Mutating a minibinder against a bacterial MPN domain protein

Target, a bacterial MPN domain-containing protein: MEKIYEVVRIKQVIQELDESEKYIIRSPQDAAEVAAKFIGDEDREVFFVMCLNTKNQVVAVHRCHVGALNASLVTPREVYKAAILNNSASIIVSHQHPSQVVDPSREDHEVTKRLVECGKILGIEVLDHVIVNAKAKYYSFKEAGRL

Starting binder, three helices in 68 residues: GEIVLSMEEQMELADRLSMAELAEVYKEMQRQLREFIRENADKGLTEEEIAEESAKARTRAVLTQVNR

Computed backbone of the complex, before any changes:
Amino acid sequence: MEKIYEVVRIKQVIQELDESEKYIIRSPQDAAEVAAKFIGDEDREVFFVMCLNTKNQVVAVHRCHVGALNASLVTPREVYKAAILNNSASIIVSHQHPSQVVDPSREDHEVTKRLVECGKILGIEVLDHVIVNAKAKYYSFKEAGRL
Amino acid sequence: GEIVLSMEEQMELADRLSMAELAEVYKEMQRQLREFIRENADKGLTEEEIAEESAKARTRAVLTQVNR
């Protein structure tokens, strides 16, 4: 073999959390604080999934997509693959807007709707979709009555 | 002992599965874990013991689906 070709891959990152990193989600603000901790300082959009157990503790986090958010790259299959493998009772999804504006786009609504419908079929509830910025401001679909 | 695949290894194998097959993995993981908890209800299982069994059940369920 005289030549080796490097294959460029889109990196998805999943991180299991141990006992010292447990976060309990009791409110959209709690979810926003966790999201801001993991993706709030990113200079690109990151679609971020929190996998929750039956006690609403975050047991894993998943960076499902890095870069410009595109509905074709954030699919129910990719989101729920990680949720299933982490034995999630429920999930919270999030992404960040690097701007100060946290209002959801049309694509954000469409992604949310698709994920909610899939979660109903699987029995893994989507508890919220939280959009965050670097200053810990947030929009919660649940608070807004859009979930 | 029983083999437990890493999360990265299982994610790569799960890339071969459809959404319907992933749903079957989830159902089987849940069934196995419920049975384990029921069989050990009087022993006071720790969270670590439950997590270890969950990882084994996940590995078994993924391999079963991939090998179908």

The site centred on a helical stretch of the target that displayed charged Arg77, Glu78 and Lys81 beside hydrophobic Ile84 and Leu85. Around it lay the target's Ile14 and His62 on strands, Cys118 and Leu122 in a helix, and Asn87, Ser88 and Ile124 in loops. The starting binder met this surface mainly with its first two helices. Every structure and binding outcome here came from a computed prediction of the interface, not from measurement.

1. For M11W+L17Y, the predicted consequence was worse binding. In binder helix 1, Met11 had rested on target Lys81 and Leu85. Tryptophan kept both, added target Ile14, His62 and Ala82, and made a backbone hydrogen bond to Lys81. In the binder's loop, Tyr17 only repeated leucine's backbone hydrogen bond to target Arg77, while binder Met19 lost target Cys118. The added bulk may have shifted the fit, though neither mutation was tested alone. The starting design remained the baseline.

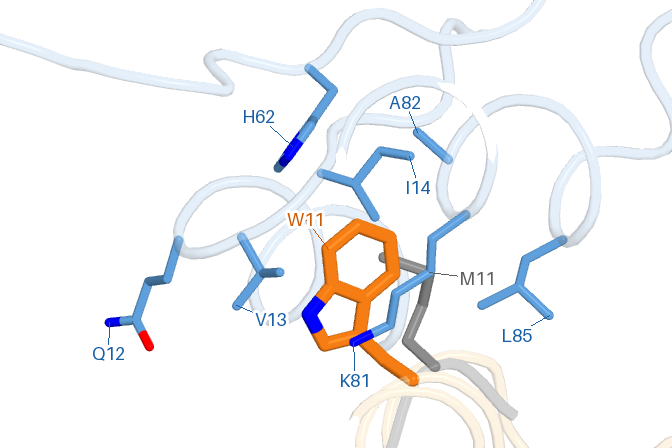
M11W near target Ile14, His62, Lys81 and Leu85, with the old side chain in gray, the new one in orange and target residues in blue. Only one of the repeated predictions is pictured each time, with dashes for its possible hydrogen bonds; the text counts only contacts that most of the models share.

2. The predicted affinity of M19L+A57V was higher than the baseline's. In binder helix 2, Met19 had touched target Arg77, Tyr80, Cys118 and Leu122, whereas leucine kept only Arg77 and Cys118. Binder position 57, in helix 3, had no lasting target contact as alanine or valine. The contacts did not explain the gain, which might reflect leucine's lower flexibility or better packing within the binder. Both mutations were carried forward.

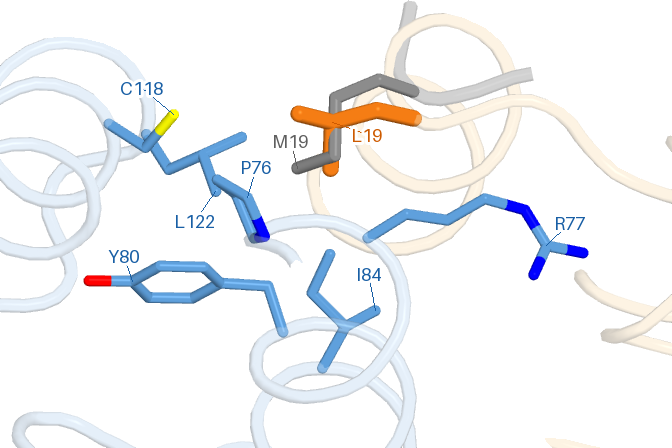
M19L beside target Arg77, Tyr80, Cys118 and Leu122.

3. Relative to the baseline, M11Q+D15A made the modelled interaction far weaker. Binder Gln11 hydrogen-bonded to the backbone of target Gln12 and Ile14 and still lay against Ile14, but gave up methionine's packing with Lys81, Ala82 and Leu85. Binder Ala15 kept the backbone hydrogen bond to target Arg77 and removed a like-charge approach to Glu78, but lost the salt bridge to Lys81. The new polar contacts apparently could not repay these combined losses, and the pair was dropped.

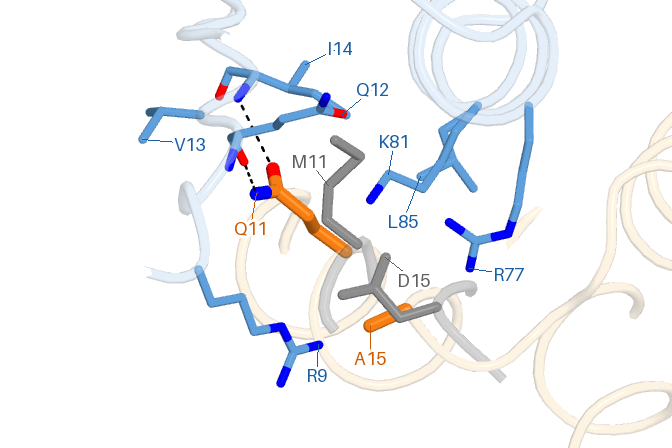
M11Q+D15A with target Gln12, Ile14, Arg77, Lys81 and Leu85.

4. S54L was predicted to make the binder tighter than the baseline. Ser54, in binder helix 3, had made no persistent contact with the target, while leucine reached target Asn87. Binder Met7 lost its contact with target Glu16. Even a polar residue such as asparagine offers surface to pack against, and the longer side chain probably took advantage of it. Leu54 joined the baseline.

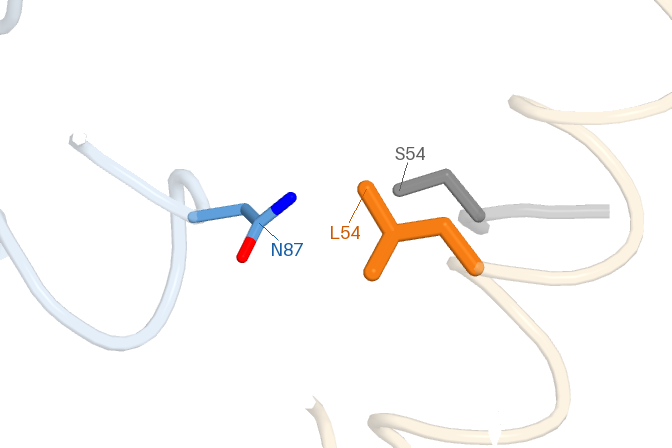
S54L next to target Asn87.

5. Against the baseline, Q10F+M11N lost heavily on predicted binding. Binder Gln10 had only grazed target Leu85, while Met11 had lain across target Lys81 and Leu85. The variant could not be placed reliably on the target, so its contacts were unknown. Short, polar asparagine plausibly failed to replace methionine's packing, echoing variant 3, but the phenylalanine may also have contributed. Neither mutation was kept.

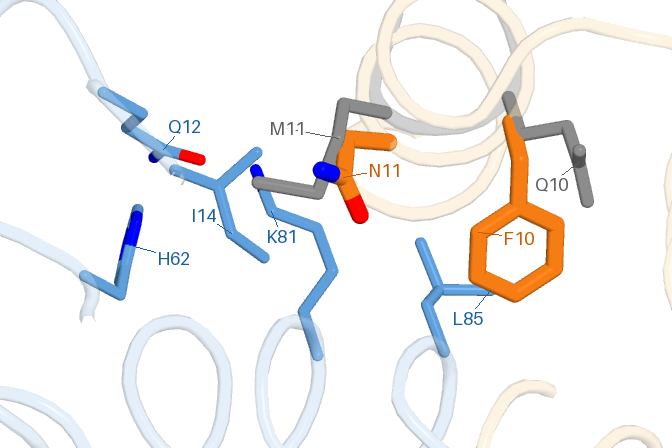
Q10F+M11N laid onto the earlier design's pose, near target Ile14, His62, Lys81 and Leu85.

6. With D15Y, computed binding worsened. Binder Tyr15 retained the backbone hydrogen bond to target Arg77 but could not form aspartate's salt bridge with Lys81. Target Arg77 also lost its hydrogen bond with binder Ala14 and its packing with binder Leu19. This single mutation suggested that a small acidic residue suited the position despite the nearby negative charge of target Glu78. Asp15 stayed.

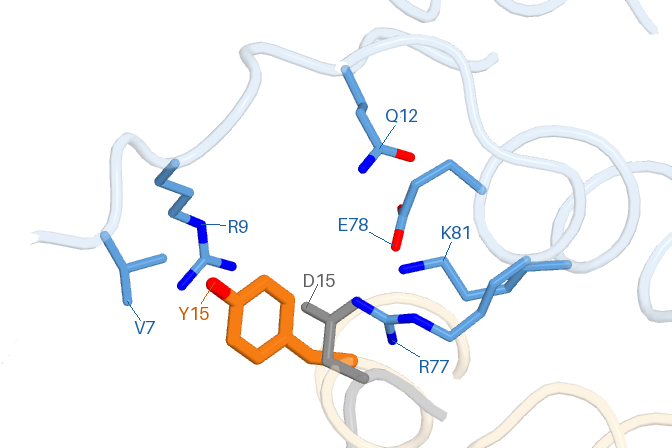
D15Y with target Arg77, Glu78 and Lys81.

7. The expected affinity of E47Y was far lower than that of the baseline. Neither glutamate nor tyrosine at this position in binder helix 3 held a consistent target contact in this comparison, so the contacts left the drop unexplained. Binder Glu47 had formed a salt bridge with target Lys55 in some earlier models, which hinted at a role for its charge. The glutamate was retained.

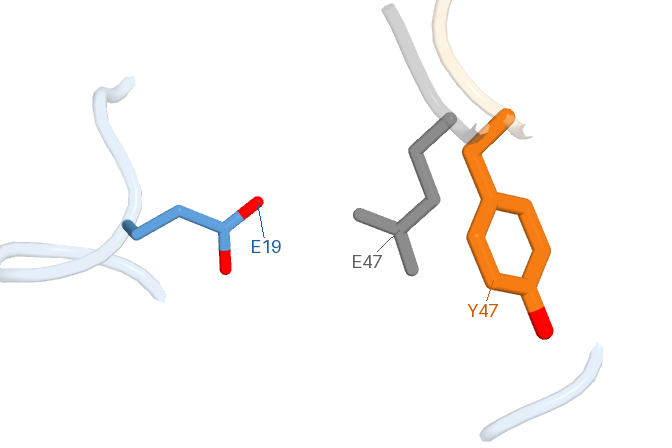
E47Y shown with target Glu19.

8. Compared with the baseline, L22I+L54Y made the predicted interaction much weaker. Binder Leu22, in helix 2, had leaned on target Lys81, and binder Leu54 on target Asn87. No dependable bound arrangement emerged for the variant. Isoleucine branches closer to the backbone than leucine and might have disturbed helix packing, but this pair alone could not separate that effect from the tyrosine's. The baseline was unchanged.

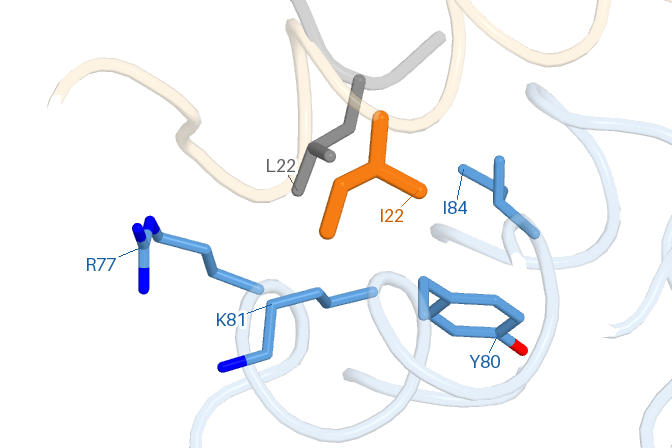
L22I laid onto the earlier design's pose, near target Arg77, Tyr80, Lys81 and Ile84.

9. L54Y alone was predicted to give a looser binder than the baseline. Where leucine had simply touched target Asn87, tyrosine packed against Asn86 and Asn87 and hydrogen-bonded to the backbone of Ile84 and Asn87. The extra contacts did not account for the loss; perhaps accommodating the ring cost more than they returned. The milder decline than in variant 8 suggested that L22I had done harm there too. Leu54 stayed.

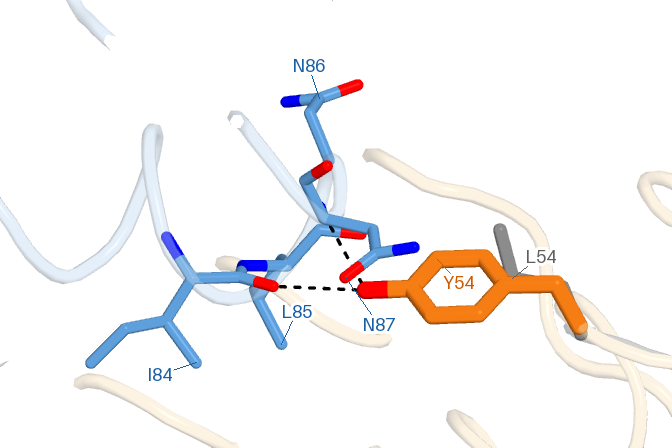
L54Y beside target Ile84, Leu85, Asn86 and Asn87.

10. Against the baseline, Q10S+E49D won on predicted binding. Binder Ser10 only brushed target Leu85, as glutamine had, and binder position 49 in helix 3 had no stable target contact before or after. Elsewhere, binder Met29 gained packing with target Leu85, binder Leu19 lost target Arg77, and binder Arg58 lost its hydrogen bond to the Leu85 backbone. The benefit was presumably indirect and could not be assigned to either mutation. Both entered the baseline.

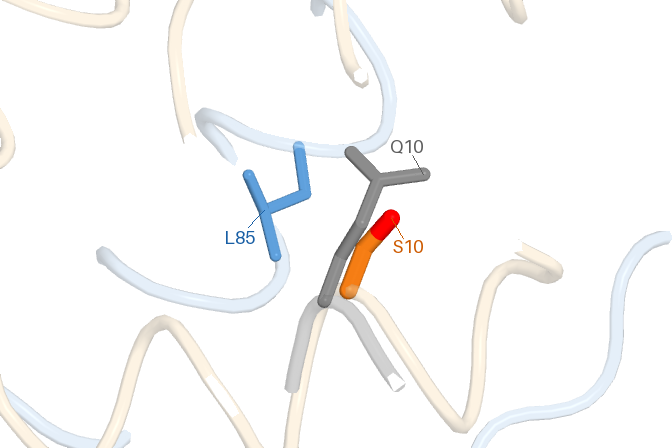
Q10S next to target Leu85.

11. With E47D+L54E, modelled binding held about level. Binder Asp47, like the glutamate before it, sat near the like charge of target Glu19. Binder Glu54 exchanged leucine's packing against target Asn87 for a hydrogen bond to it. Unless the two mutations offset each other, a medium-sized side chain seemed able to engage Asn87 either way. The baseline was kept.

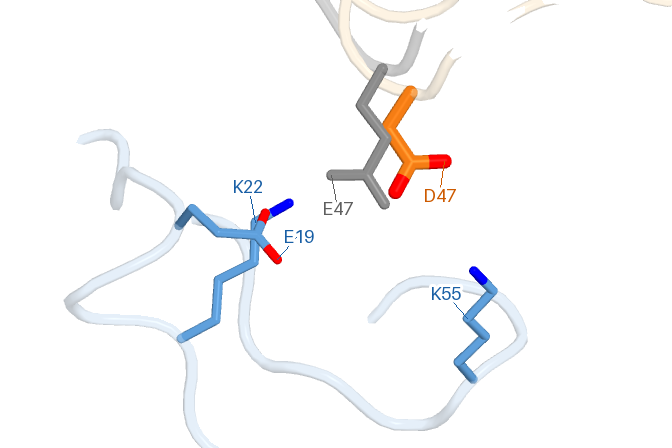
E47D with target Glu19, Lys22 and Lys55.

12. The computed affinity of D15M+Y26S fell far below the baseline's. Binder Met15 touched target Val7 but lost aspartate's salt bridge to Lys81 and backbone hydrogen bond to Arg77, and binder Ala14 lost its bond to Arg77 as well. In binder helix 2, Tyr26 had spanned target Ile84 and Ile124 and hydrogen-bonded to the Ser88 backbone, whereas serine reached only Ile84. Small gains elsewhere apparently could not make up for loosening both helices, and the pair was discarded.

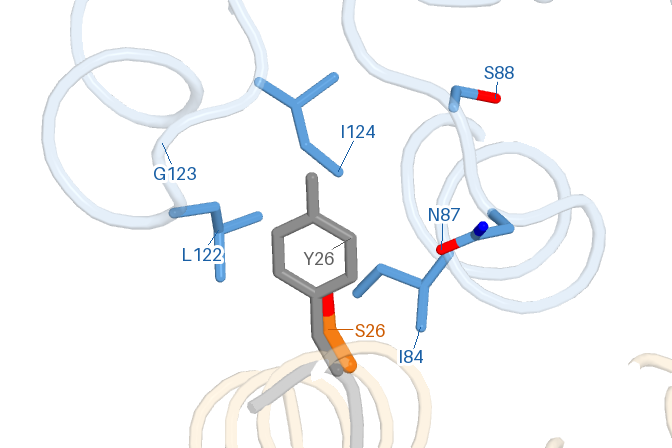
Y26S near target Ile84, Ser88 and Ile124.

13. Relative to the baseline, M11A+Y26T greatly weakened the predicted interaction. Binder Met11 had nestled among target His62, Lys81, Ala82 and Leu85, but alanine scarcely reached the surface. Binder Thr26 kept target Ile84 and lost Ile124 and Ser88. Binder Met7, Leu22 and Met29 also lost contacts, although Ala14 and Arg58 gained ones with target Leu85. Both replacements were probably too short, with the share of each unresolved. Neither was kept.

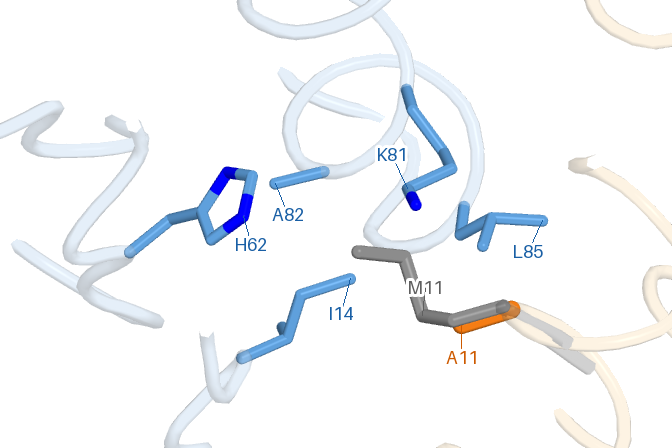
M11A among target Ile14, His62, Lys81, Ala82 and Leu85.

14. S10V+T64A was predicted to leave the binder about as tight as the baseline. Binder Val10 skimmed target Leu85 just as serine had, and binder position 64 in helix 3 had no regular target contact in either form. Binder Arg58 regained its hydrogen bond to the target's Leu85 backbone, while binder Met7 lost target Asn86. These peripheral mutations seemed tolerated but were not adopted.

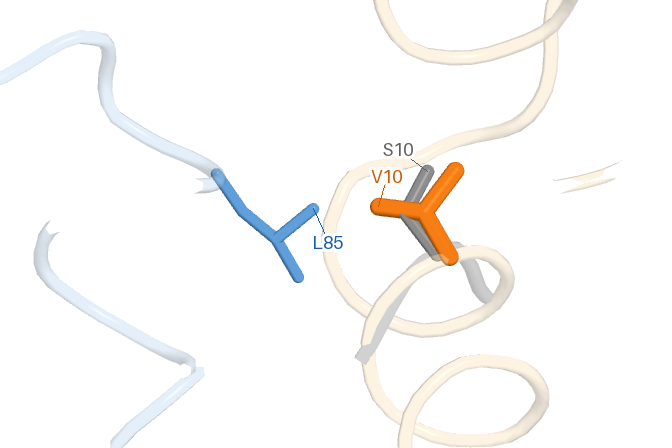
S10V beside target Leu85, with the old binder laid onto the new pose.

15. Against the baseline, A14E+L22W lost by a wide margin on predicted binding. Binder Ala14 and Leu22 had both pressed against target Lys81, and Ala14 had made a backbone hydrogen bond to target Arg77. The variant's position on the target was too uncertain for contacts to be read. Enlarging both side chains may have crowded the space around Lys81, whatever attraction the glutamate offered. The baseline stood.

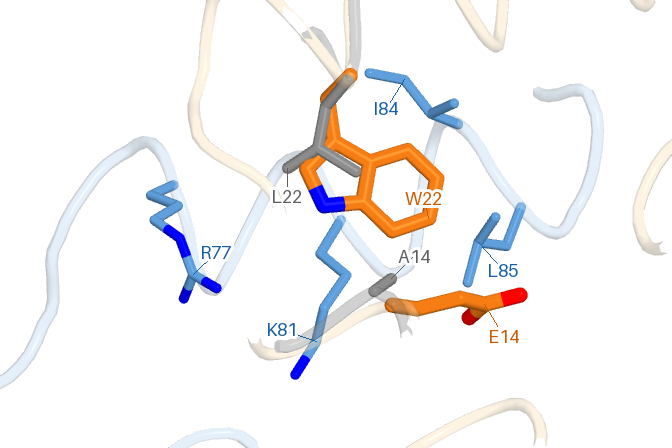
A14E+L22W laid onto the earlier design's pose, near target Arg77, Lys81, Ile84 and Leu85.

16. For S10V+Q65M, expected binding stayed about the same. Binder Val10 again made only glancing contact with target Leu85, and neither glutamine nor methionine at binder position 65 in helix 3 engaged the target steadily. Binder Arg58 and Met7 changed as in variant 14. Extra hydrophobic surface at these outlying positions appeared to add nothing, and the baseline was retained.

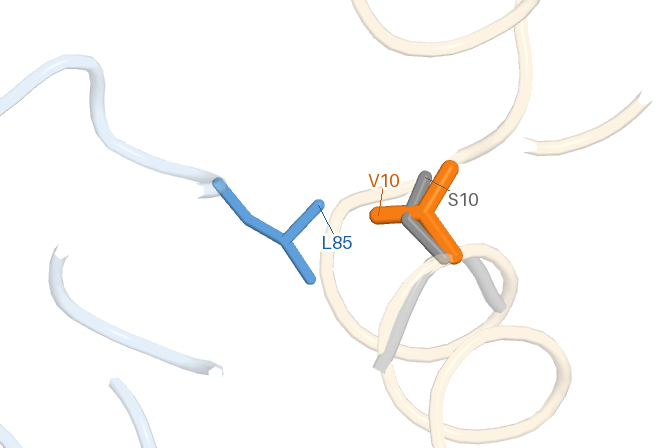
S10V next to target Leu85.

The best design was variant 10, which carried Q10S+M19L+E49D+S54L+A57V. It was predicted to bind far better than the starting design, with a confidently modelled interface.

Final binder: GEIVLSMEESMELADRLSLAELAEVYKEMQRQLREFIRENADKGLTEEDIAEELAKVRTRAVLTQVNR

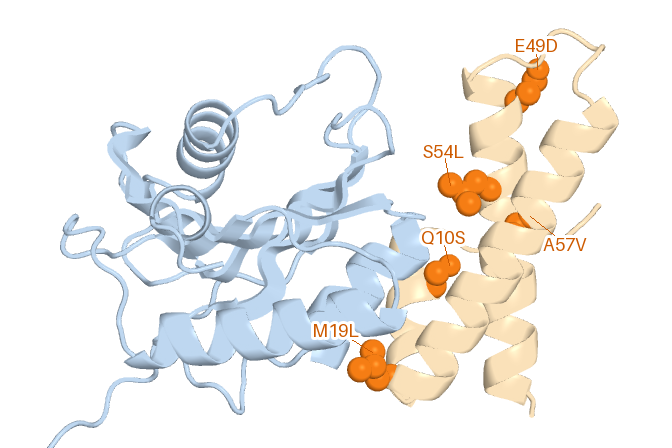
The whole final complex, with the target in pale blue, the binder in pale orange and the side chains that differ from the start as orange spheres.

The predictions favored a binder that surrounded target Lys81 and covered neighboring Ile84 and Leu85. In binder helix 1, this meant a long, flexible hydrophobic residue at 11, a small one at 14 and an acidic one at 15, with backbone hydrogen bonds from positions 14, 15 and 17 to target Arg77. In helix 2, they favored leucines at 19 and 22, and a tyrosine at 26 long enough to reach target Ile124 and Ser88. In helix 3, they favored a medium-sized residue such as leucine at 54, against target Asn87, and an acidic residue at 47. Only positions 15, 47 and 54 were mutated singly, so the other preferences rested on pairs. The predictions argued against shortening binder residues 11 and 26, making 11 polar, enlarging 14 and 22 together, or placing tyrosine at 15, 47 or 54, even where the ring added contacts.